The target was the small ribosomal subunit protein bS6 from Verrucomicrobiota, possibly just one domain of it: MHTKTYKASFILDTHNYNQPTETIIERLKTVITSIQGEILNVLDMGDKALSRVTKQKFTSGRYVQIDIKGPGSIPQVLKEKLRLDKTINRILIETI

The starting binder was a nanobody, numbered sequentially along its chain rather than by an antibody scheme: EVQLVESGGGLVQAGGSLRLSCVASGISSKLPFAAWYRQPPGNERDWVATIVKKKPYLADSVKGRFTVSRDNAKNTLYLQMNSLEPEDTATYYCWDFGENIWGQGTLVTVSS

The two are predicted to dock like this:
Amino acid sequence: MHTKTYKASFILDTHNYNQPTETIIERLKTVITSIQGEILNVLDMGDKALSRVTKQKFTSGRYVQIDIKGPGSIPQVLKEKLRLDKTINRILIETI
Amino acid sequence: EVQLVESGGGLVQAGGSLRLSCVASGISSKLPFAAWYRQPPGNERDWVATIVKKKPYLADSVKGRFTVSRDNAKNTLYLQMNSLEPEDTATYYCWDFGENIWGQGTLVTVSS
Repeated sequence: MHTKTYKASFILDTHNYNQPTETIIERLKTVITSIQGEILNVLDMGDKALSRVTKQKFTSGRYVQIDIKGPGSIPQVLKEKLRLDKTINRILIETI
Repeated sequence: EVQLVESGGGLVQAGGSLRLSCVASGISSKLPFAAWYRQPPGNERDWVATIVKKKPYLADSVKGRFTVSRDNAKNTLYLQMNSLEPEDTATYYCWDFGENIWGQGTLVTVSS
């Protein structure tokens, strides 16, 4: 069994769906554990705004990072399971 | 081929109770991530309740009056609505945000 450690970074849409951030984070943790990921750490980095002078479409969002230990399939399967979730604007997964 | 069907809406007097059901069909798994929303006449959809695993989350406007629950064996999400008020009048929708599908809605009308 080969496990790796990942840092998954999420930008959450806290404006358009009016759900408490806690419910979104708990759903993320549930999805991660359902694909054999172990939650090592959750860092809620709070709301951040992108400057209007940038070319980014996002004006603001809640930034959350989750450290995960699990199989090598985590990056692909996690992105696929969250692909249609409109409360998640961006997912970046790094192997560390 | 995944379909959500809400039921249990109707006309009820203020102070009354209703239980809404949302049945999922055509999926290979349970409703792992489900929520209730409502759309009052002439307004946008608002979040009402979400259940994650077994923990319910409710909007402030309905805390203490509504409860949300799930029966995984029946692929059914419930919304128990007590102490109904006229401002609860809306079309109620369930949403499976994992599959990103909505039901067709069930109308709740609360008369004074």

All structures and effects described here were computed, and none was confirmed by experiment.

The first design combined Tyr57Phe in CDR2 with Trp95Val in CDR3. The binder's Tyr57 had rested on Glu22 and Thr23 in a target helix, and Trp95 on the target's loop residues Tyr17 and Thr87. The predicted effect was positive, and this design became the reference. Phe57 kept the old contacts and added Glu26, while the binder's Thr50 reached Thr23. Val95 made no lasting contact, but the binder's Phe97 took over Tyr17 and Thr87. The smaller side chain may have made room for that ring, although the pair did not reveal which change mattered.

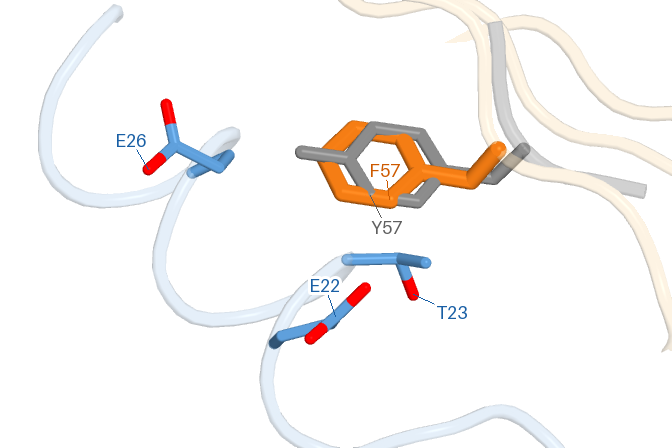
Tyr57Phe beside target Glu22, Thr23 and Glu26, with the old side chain in gray, the new one in orange and target residues in blue. Each close-up shows one of several predicted models, with close polar atoms joined by dashes; the text follows the consensus of the predictions, so the two can differ.

Phe33Gln in CDR1 was next paired with Phe97Tyr. Phe33 had covered the target's helical Arg27, Thr30 and Val31, while Phe97 lay against Tyr17, Gln19, Arg27 and Thr87. The predicted effect was negative, and the binder could not be placed reliably. Both changes added polar groups where plain aromatic rings had packed, so either might have been responsible.

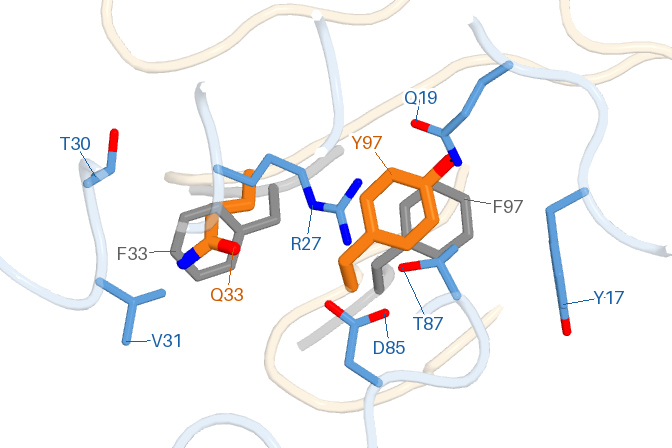
Phe33Gln and Phe97Tyr with target Tyr17, Gln19, Arg27, Thr30, Val31 and Thr87.

Phe33Gln was then tried with Lys53Thr, which replaced a CDR2 lysine that leaned on target Thr30. Here the predicted effect was positive, and both changes entered the reference. Gln33 retained only Arg27, and Thr53 merely grazed Thr30, so the contacts did not explain the gain. Since glutamine was acceptable here, Tyr97 became the likelier cause of the preceding result.

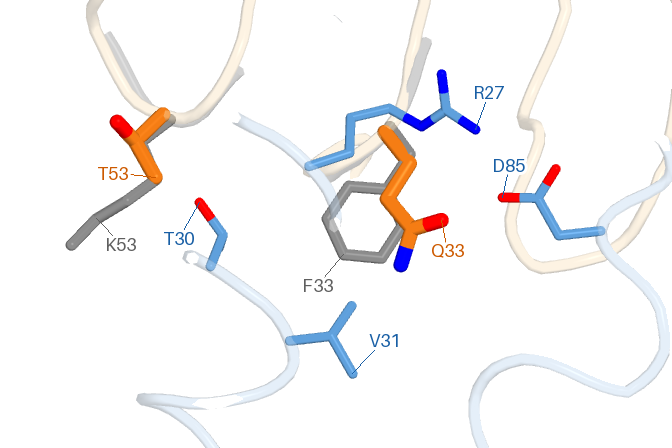
Phe33Gln and Lys53Thr near target Arg27, Thr30 and Val31.

Val52Asn and Phe97Thr altered a CDR2 valine that touched target Glu26 and Arg27, along with the ring that spanned Tyr17, Gln19, Arg27 and Thr87. The pair had a strongly negative predicted effect and yielded no dependable binding geometry. Threonine was probably too short to bridge the target's helix and loops, and asparagine may have suited the nonpolar stems of Glu26 and Arg27 less well than valine.

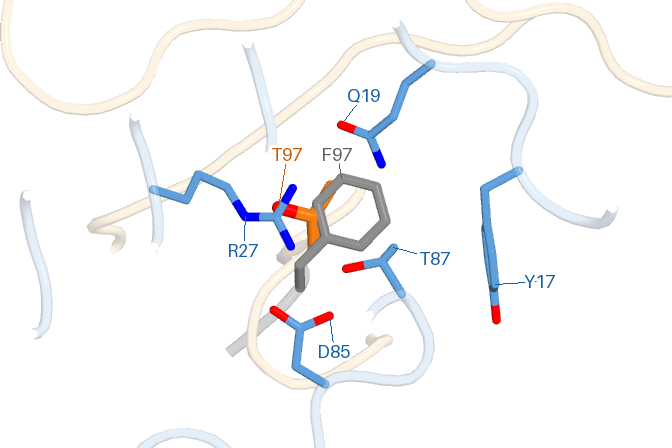
Phe97Thr, laid onto the reference pose, with target Tyr17, Gln19, Arg27 and Thr87.

Another design shortened two side chains through Gln33Ser and Thr50Ser. Gln33 had packed against target Arg27, and Thr50, in CDR2, against target Thr23. The predicted effect was strongly negative, with the binder's position left uncertain. Serine lacks both the reach of glutamine and the methyl group of threonine, so packing along the helix may have thinned at either site.

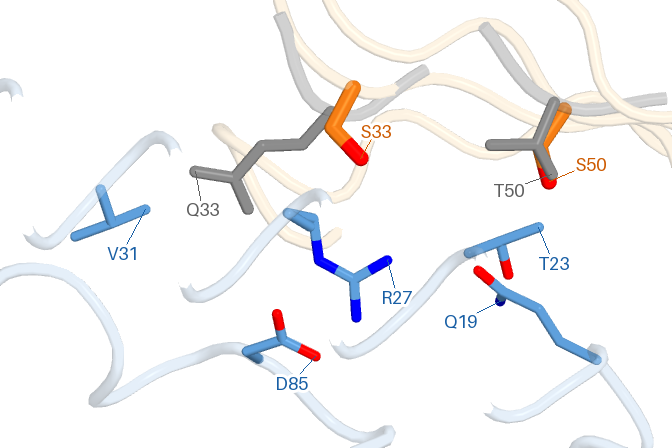
Gln33Ser and Thr50Ser near target Gln19, Thr23, Arg27 and Val31.

Val95Trp, made alone, restored the original residue where valine had no persistent contact with the target. Its predicted effect was negative. Trp95 touched target Tyr17, Lys86 and Thr87, and the binder's Asp46 gained a hydrogen bond to Asn18. However, the binder's Phe97 lost Tyr17 and Thr87, and its Trp102 also lost Tyr17. The bulky indole apparently displaced better-placed neighbors, which suggested that a residue could help simply by leaving space.

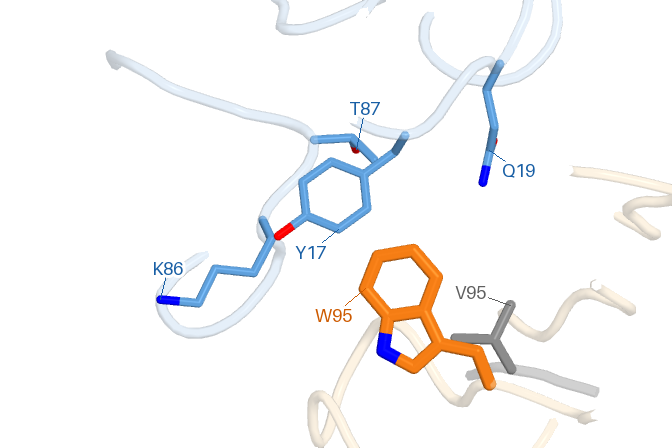
Val95Trp with target Tyr17, Gln19, Lys86 and Thr87.

Two CDR3 changes followed, Phe97Tyr and Asn100Phe. Phe97 had joined target Tyr17 and Thr87 to Gln19 and Arg27, and Asn100 had lain against Leu84 and Lys86. A large negative effect was predicted. Tyr97 formed a hydrogen bond to Gln19 and kept Arg27, but gave up Tyr17 and Thr87. Phe100 took those over, keeping Lys86 and leaving Leu84. As with Trp95, the decline coincided with a rival ring occupying the site of Phe97, and the new hydrogen bond evidently did not compensate.

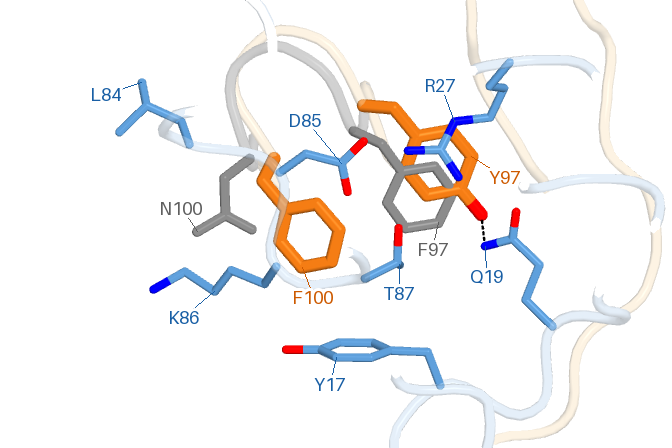
Phe97Tyr and Asn100Phe with target Tyr17, Gln19, Arg27, Leu84, Lys86 and Thr87.

In CDR2, Thr50Val and Phe57Leu replaced the threonine on target Thr23 and the ring across Glu22, Thr23 and Glu26. The predicted effect was markedly negative, and no trustworthy complex emerged. Both replacements were hydrophobic, so that property alone seemed insufficient. The hydroxyl of Thr50, the flat face of Phe57, or both may have been needed.

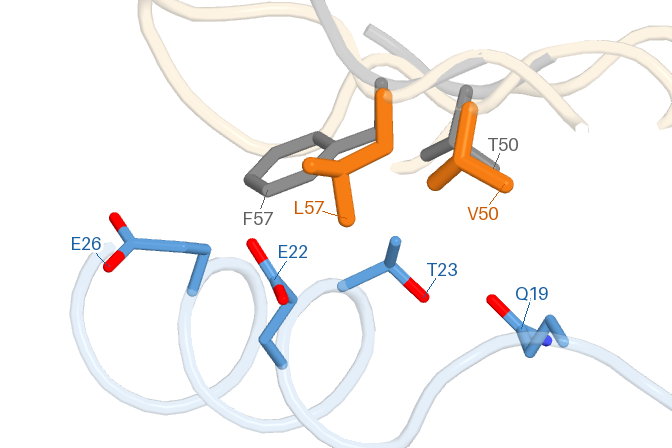
Thr50Val and Phe57Leu, laid onto the reference pose, with target Gln19, Glu22, Thr23 and Glu26.

Val52Pro came together with Asn100Ser. The valine had contacted target Glu26 and Arg27, and the asparagine Leu84 and Lys86. This combination was strongly negative in its predicted effect, leaving the docking unresolved. Proline restricts the backbone and could have distorted CDR2, while serine may have fallen short of the target loop.

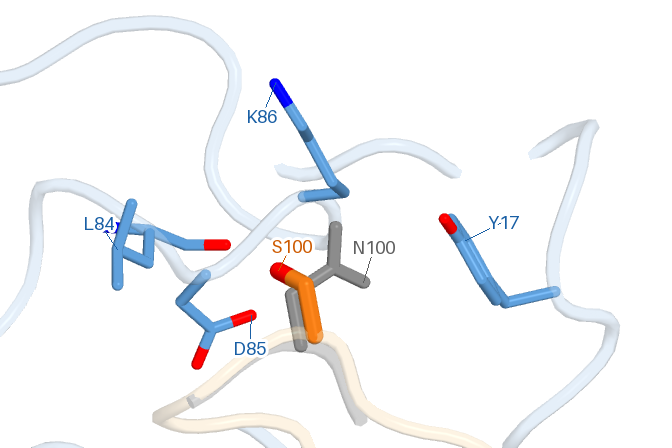
Asn100Ser, laid onto the reference pose, with target Tyr17, Leu84, Asp85 and Lys86.

Phe57Tyr returned a single hydroxyl to the ring lying on target Glu22, Thr23 and Glu26. The predicted effect was strongly negative, and the binder no longer had a well-defined placement. The hydroxyl may have been awkward to accommodate against the helix. Yet tyrosine had made contacts there in the starting design, so its cost probably depended on the other changes made since.

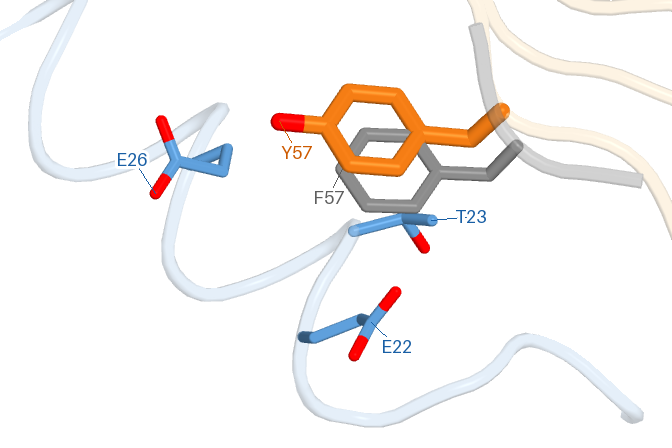
Phe57Tyr beside target Glu22, Thr23 and Glu26.

Gly98Leu added a side chain at a CDR3 position that had only brushed target Leu84. The predicted effect was positive, and the change was carried into the reference. Leu98 packed against target Arg27 and Val31, although the binder's Val52 lost Arg27. Leucine probably helped by covering a nonpolar patch formed by Val31 and the arginine's hydrocarbon stem, a surface that Phe33 had once touched.

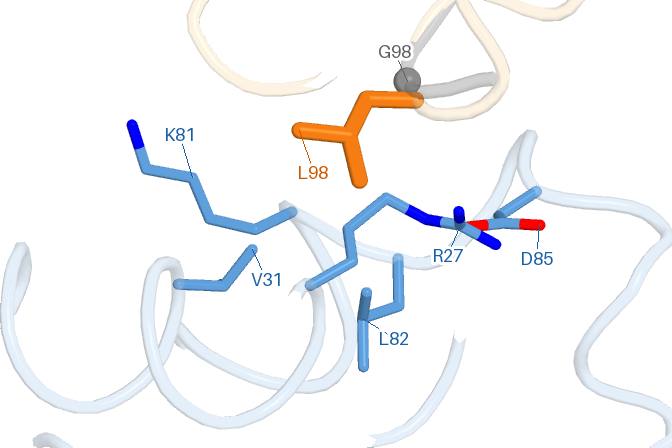
Gly98Leu with target Arg27, Val31, Lys81, Leu82 and Asp85.

The next design contained Val52Leu and Phe57Gly. Val52 now touched only target Glu26, while Phe57 still covered Glu22, Thr23 and Glu26. The prediction was a large negative effect, without a credible docked structure. Glycine removed the ring's entire packing surface and loosened the backbone, a plausible cause, though the leucine could also have contributed.

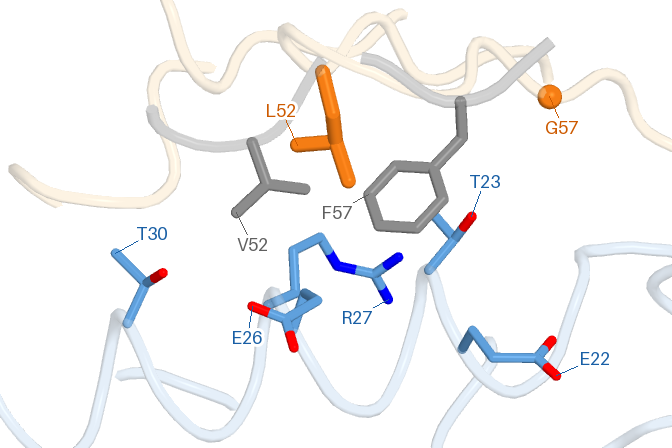
Val52Leu and Phe57Gly along target Glu22, Thr23, Glu26, Arg27 and Thr30.

Phe57Met exchanged the same ring, on target Glu22, Thr23 and Glu26, for a flexible nonpolar chain. Its predicted effect was strongly negative, and the binding mode became uncertain. Together with the tyrosine result, this suggested that the site favored a rigid, flat side chain without a polar tip.

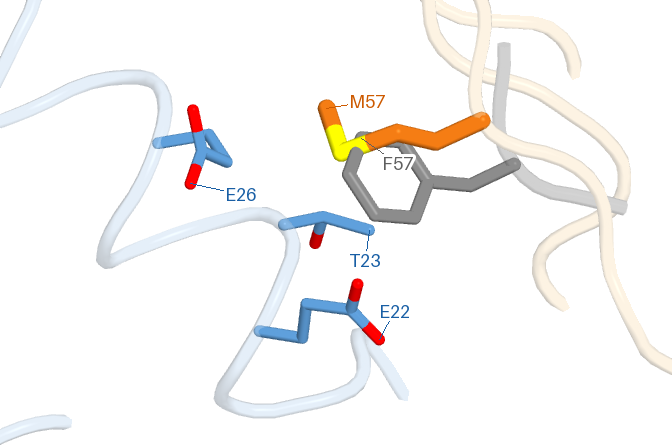
Phe57Met beside target Glu22, Thr23 and Glu26.

Leu98Ile and Asn100Asp were chemically modest changes to the residues on target Arg27 and Val31 and on Leu84 and Lys86, respectively. Their joint predicted effect was strongly negative. Ile98 touched Asp85 instead of the helix, Asp100 traded its packing for a hydrogen bond to Tyr17, and the binder's Val52 regained Arg27. Isoleucine branches closer to the backbone than leucine and may have been unable to reach the same patch. The new negative charge found no salt bridge with target Lys86.

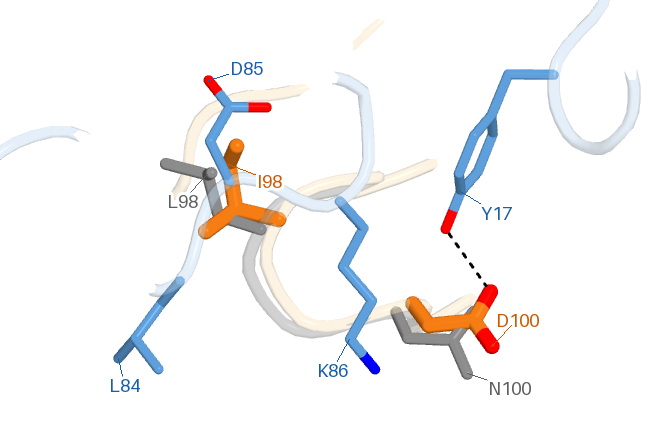
Leu98Ile and Asn100Asp, with the old binder laid onto the new pose, near target Tyr17, Leu84, Asp85 and Lys86.

Val52Leu was then made by itself, lengthening the side chain that touched target Glu26. The effect was predicted to be strongly negative, with no reliable orientation for the binder. One extra carbon and a shifted branch point were enough. Since the designs with asparagine and proline had also fared poorly, the position probably suited valine's compact, branched shape.

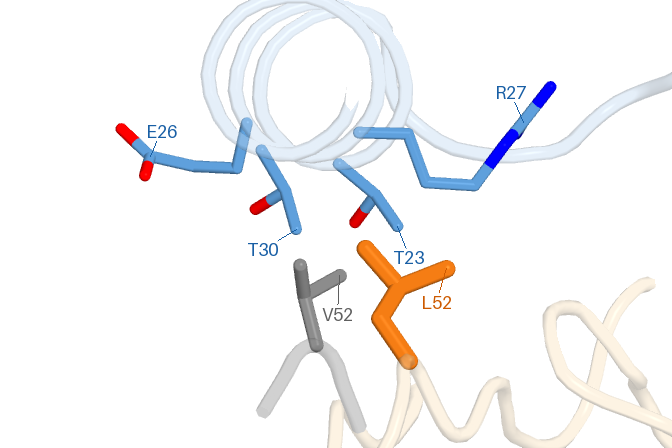
Val52Leu near target Thr23, Glu26, Arg27 and Thr30.

Leu98Asn was combined with Asn100Asp, again altering the contacts with target Arg27 and Val31 and with Leu84 and Lys86. The predicted effect was negative, though less so than with isoleucine. Asn98 only skimmed Leu84 and Asp85, while Asp100 packed against Tyr17 and hydrogen-bonded to it. Elsewhere in the binder, Phe97 formed a backbone-to-backbone hydrogen bond with target Lys86, Glu99 reached Leu84, and Val52 recovered Arg27. These gains may have partly offset the loss of leucine's nonpolar packing.

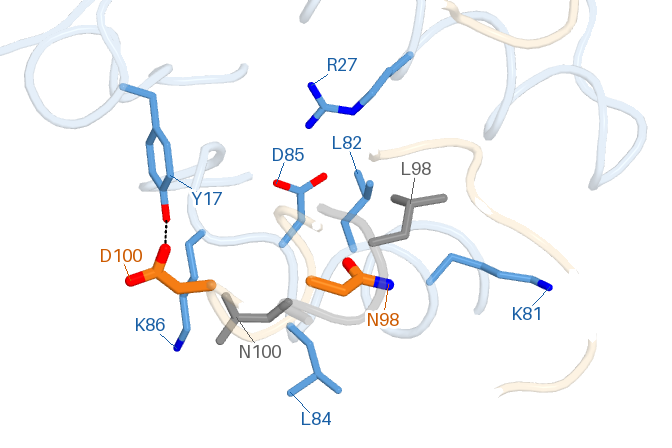
Leu98Asn and Asn100Asp with target Tyr17, Arg27, Leu84, Asp85 and Lys86.

Leu98Phe placed a larger hydrophobic residue where leucine had met target Arg27 and Val31. This change had a negative predicted effect. Phe98 kept Val31 but lost Arg27, which instead contacted the binder's Val52 and formed a hydrogen bond with its Gln33. The rigid ring seemed less able than leucine to fit both parts of the patch.

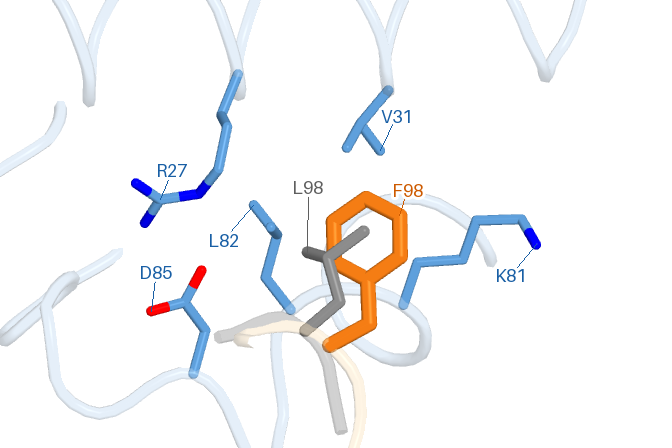
Leu98Phe with target Arg27, Val31, Lys81, Leu82 and Asp85.

The best design overall was therefore the reference carrying Phe33Gln, Lys53Thr, Tyr57Phe, Trp95Val and Gly98Leu. It was predicted to be far better than the starting nanobody, and its interface was modelled with confidence.

Its sequence was: EVQLVESGGGLVQAGGSLRLSCVASGISSKLPQAAWYRQPPGNERDWVATIVTKKPFLADSVKGRFTVSRDNAKNTLYLQMNSLEPEDTATYYCVDFLENIWGQGTLVTVSS

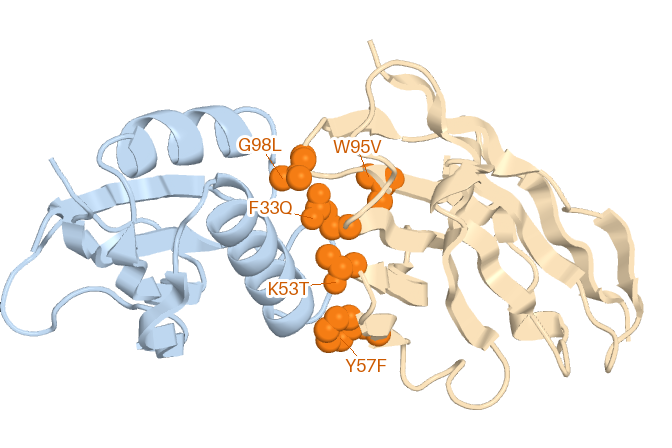
The final complex, with the target in pale blue, the binder in pale orange and the side chains that differ from the start as orange spheres.

For this target, the predictions favored close packing along the helix from Glu22 to Val31. The binder's Phe57 supplied a plain aromatic ring over Glu22, Thr23 and Glu26, the compact Val52 met Glu26, and Leu98 covered Arg27 and Val31. Thr50 on target Thr23 and Gln33 on Arg27 completed this face, though neither was tested alone. Against the target's loops, the predictions favored Phe97 linking Tyr17, Gln19 and Thr87 to Arg27, with a small residue at binder position 95 to leave it room and Asn100 beside Leu84 and Lys86.

Several modelled contacts came from binder residues that were never varied. Tyr37 hydrogen-bonded to the backbone of target Tyr17, Trp102 packed against that residue, Trp47 lay on Gln19 and Pro20, and Lys55 formed a salt bridge with Glu26.

The predictions disfavored a hydroxyl or a nonaromatic side chain at binder position 57, extra length at 52, replacements for leucine at 98, and large rings at 95 or 100 that competed with Phe97. Added hydrogen bonds did not make up for lost packing in any design that showed that trade.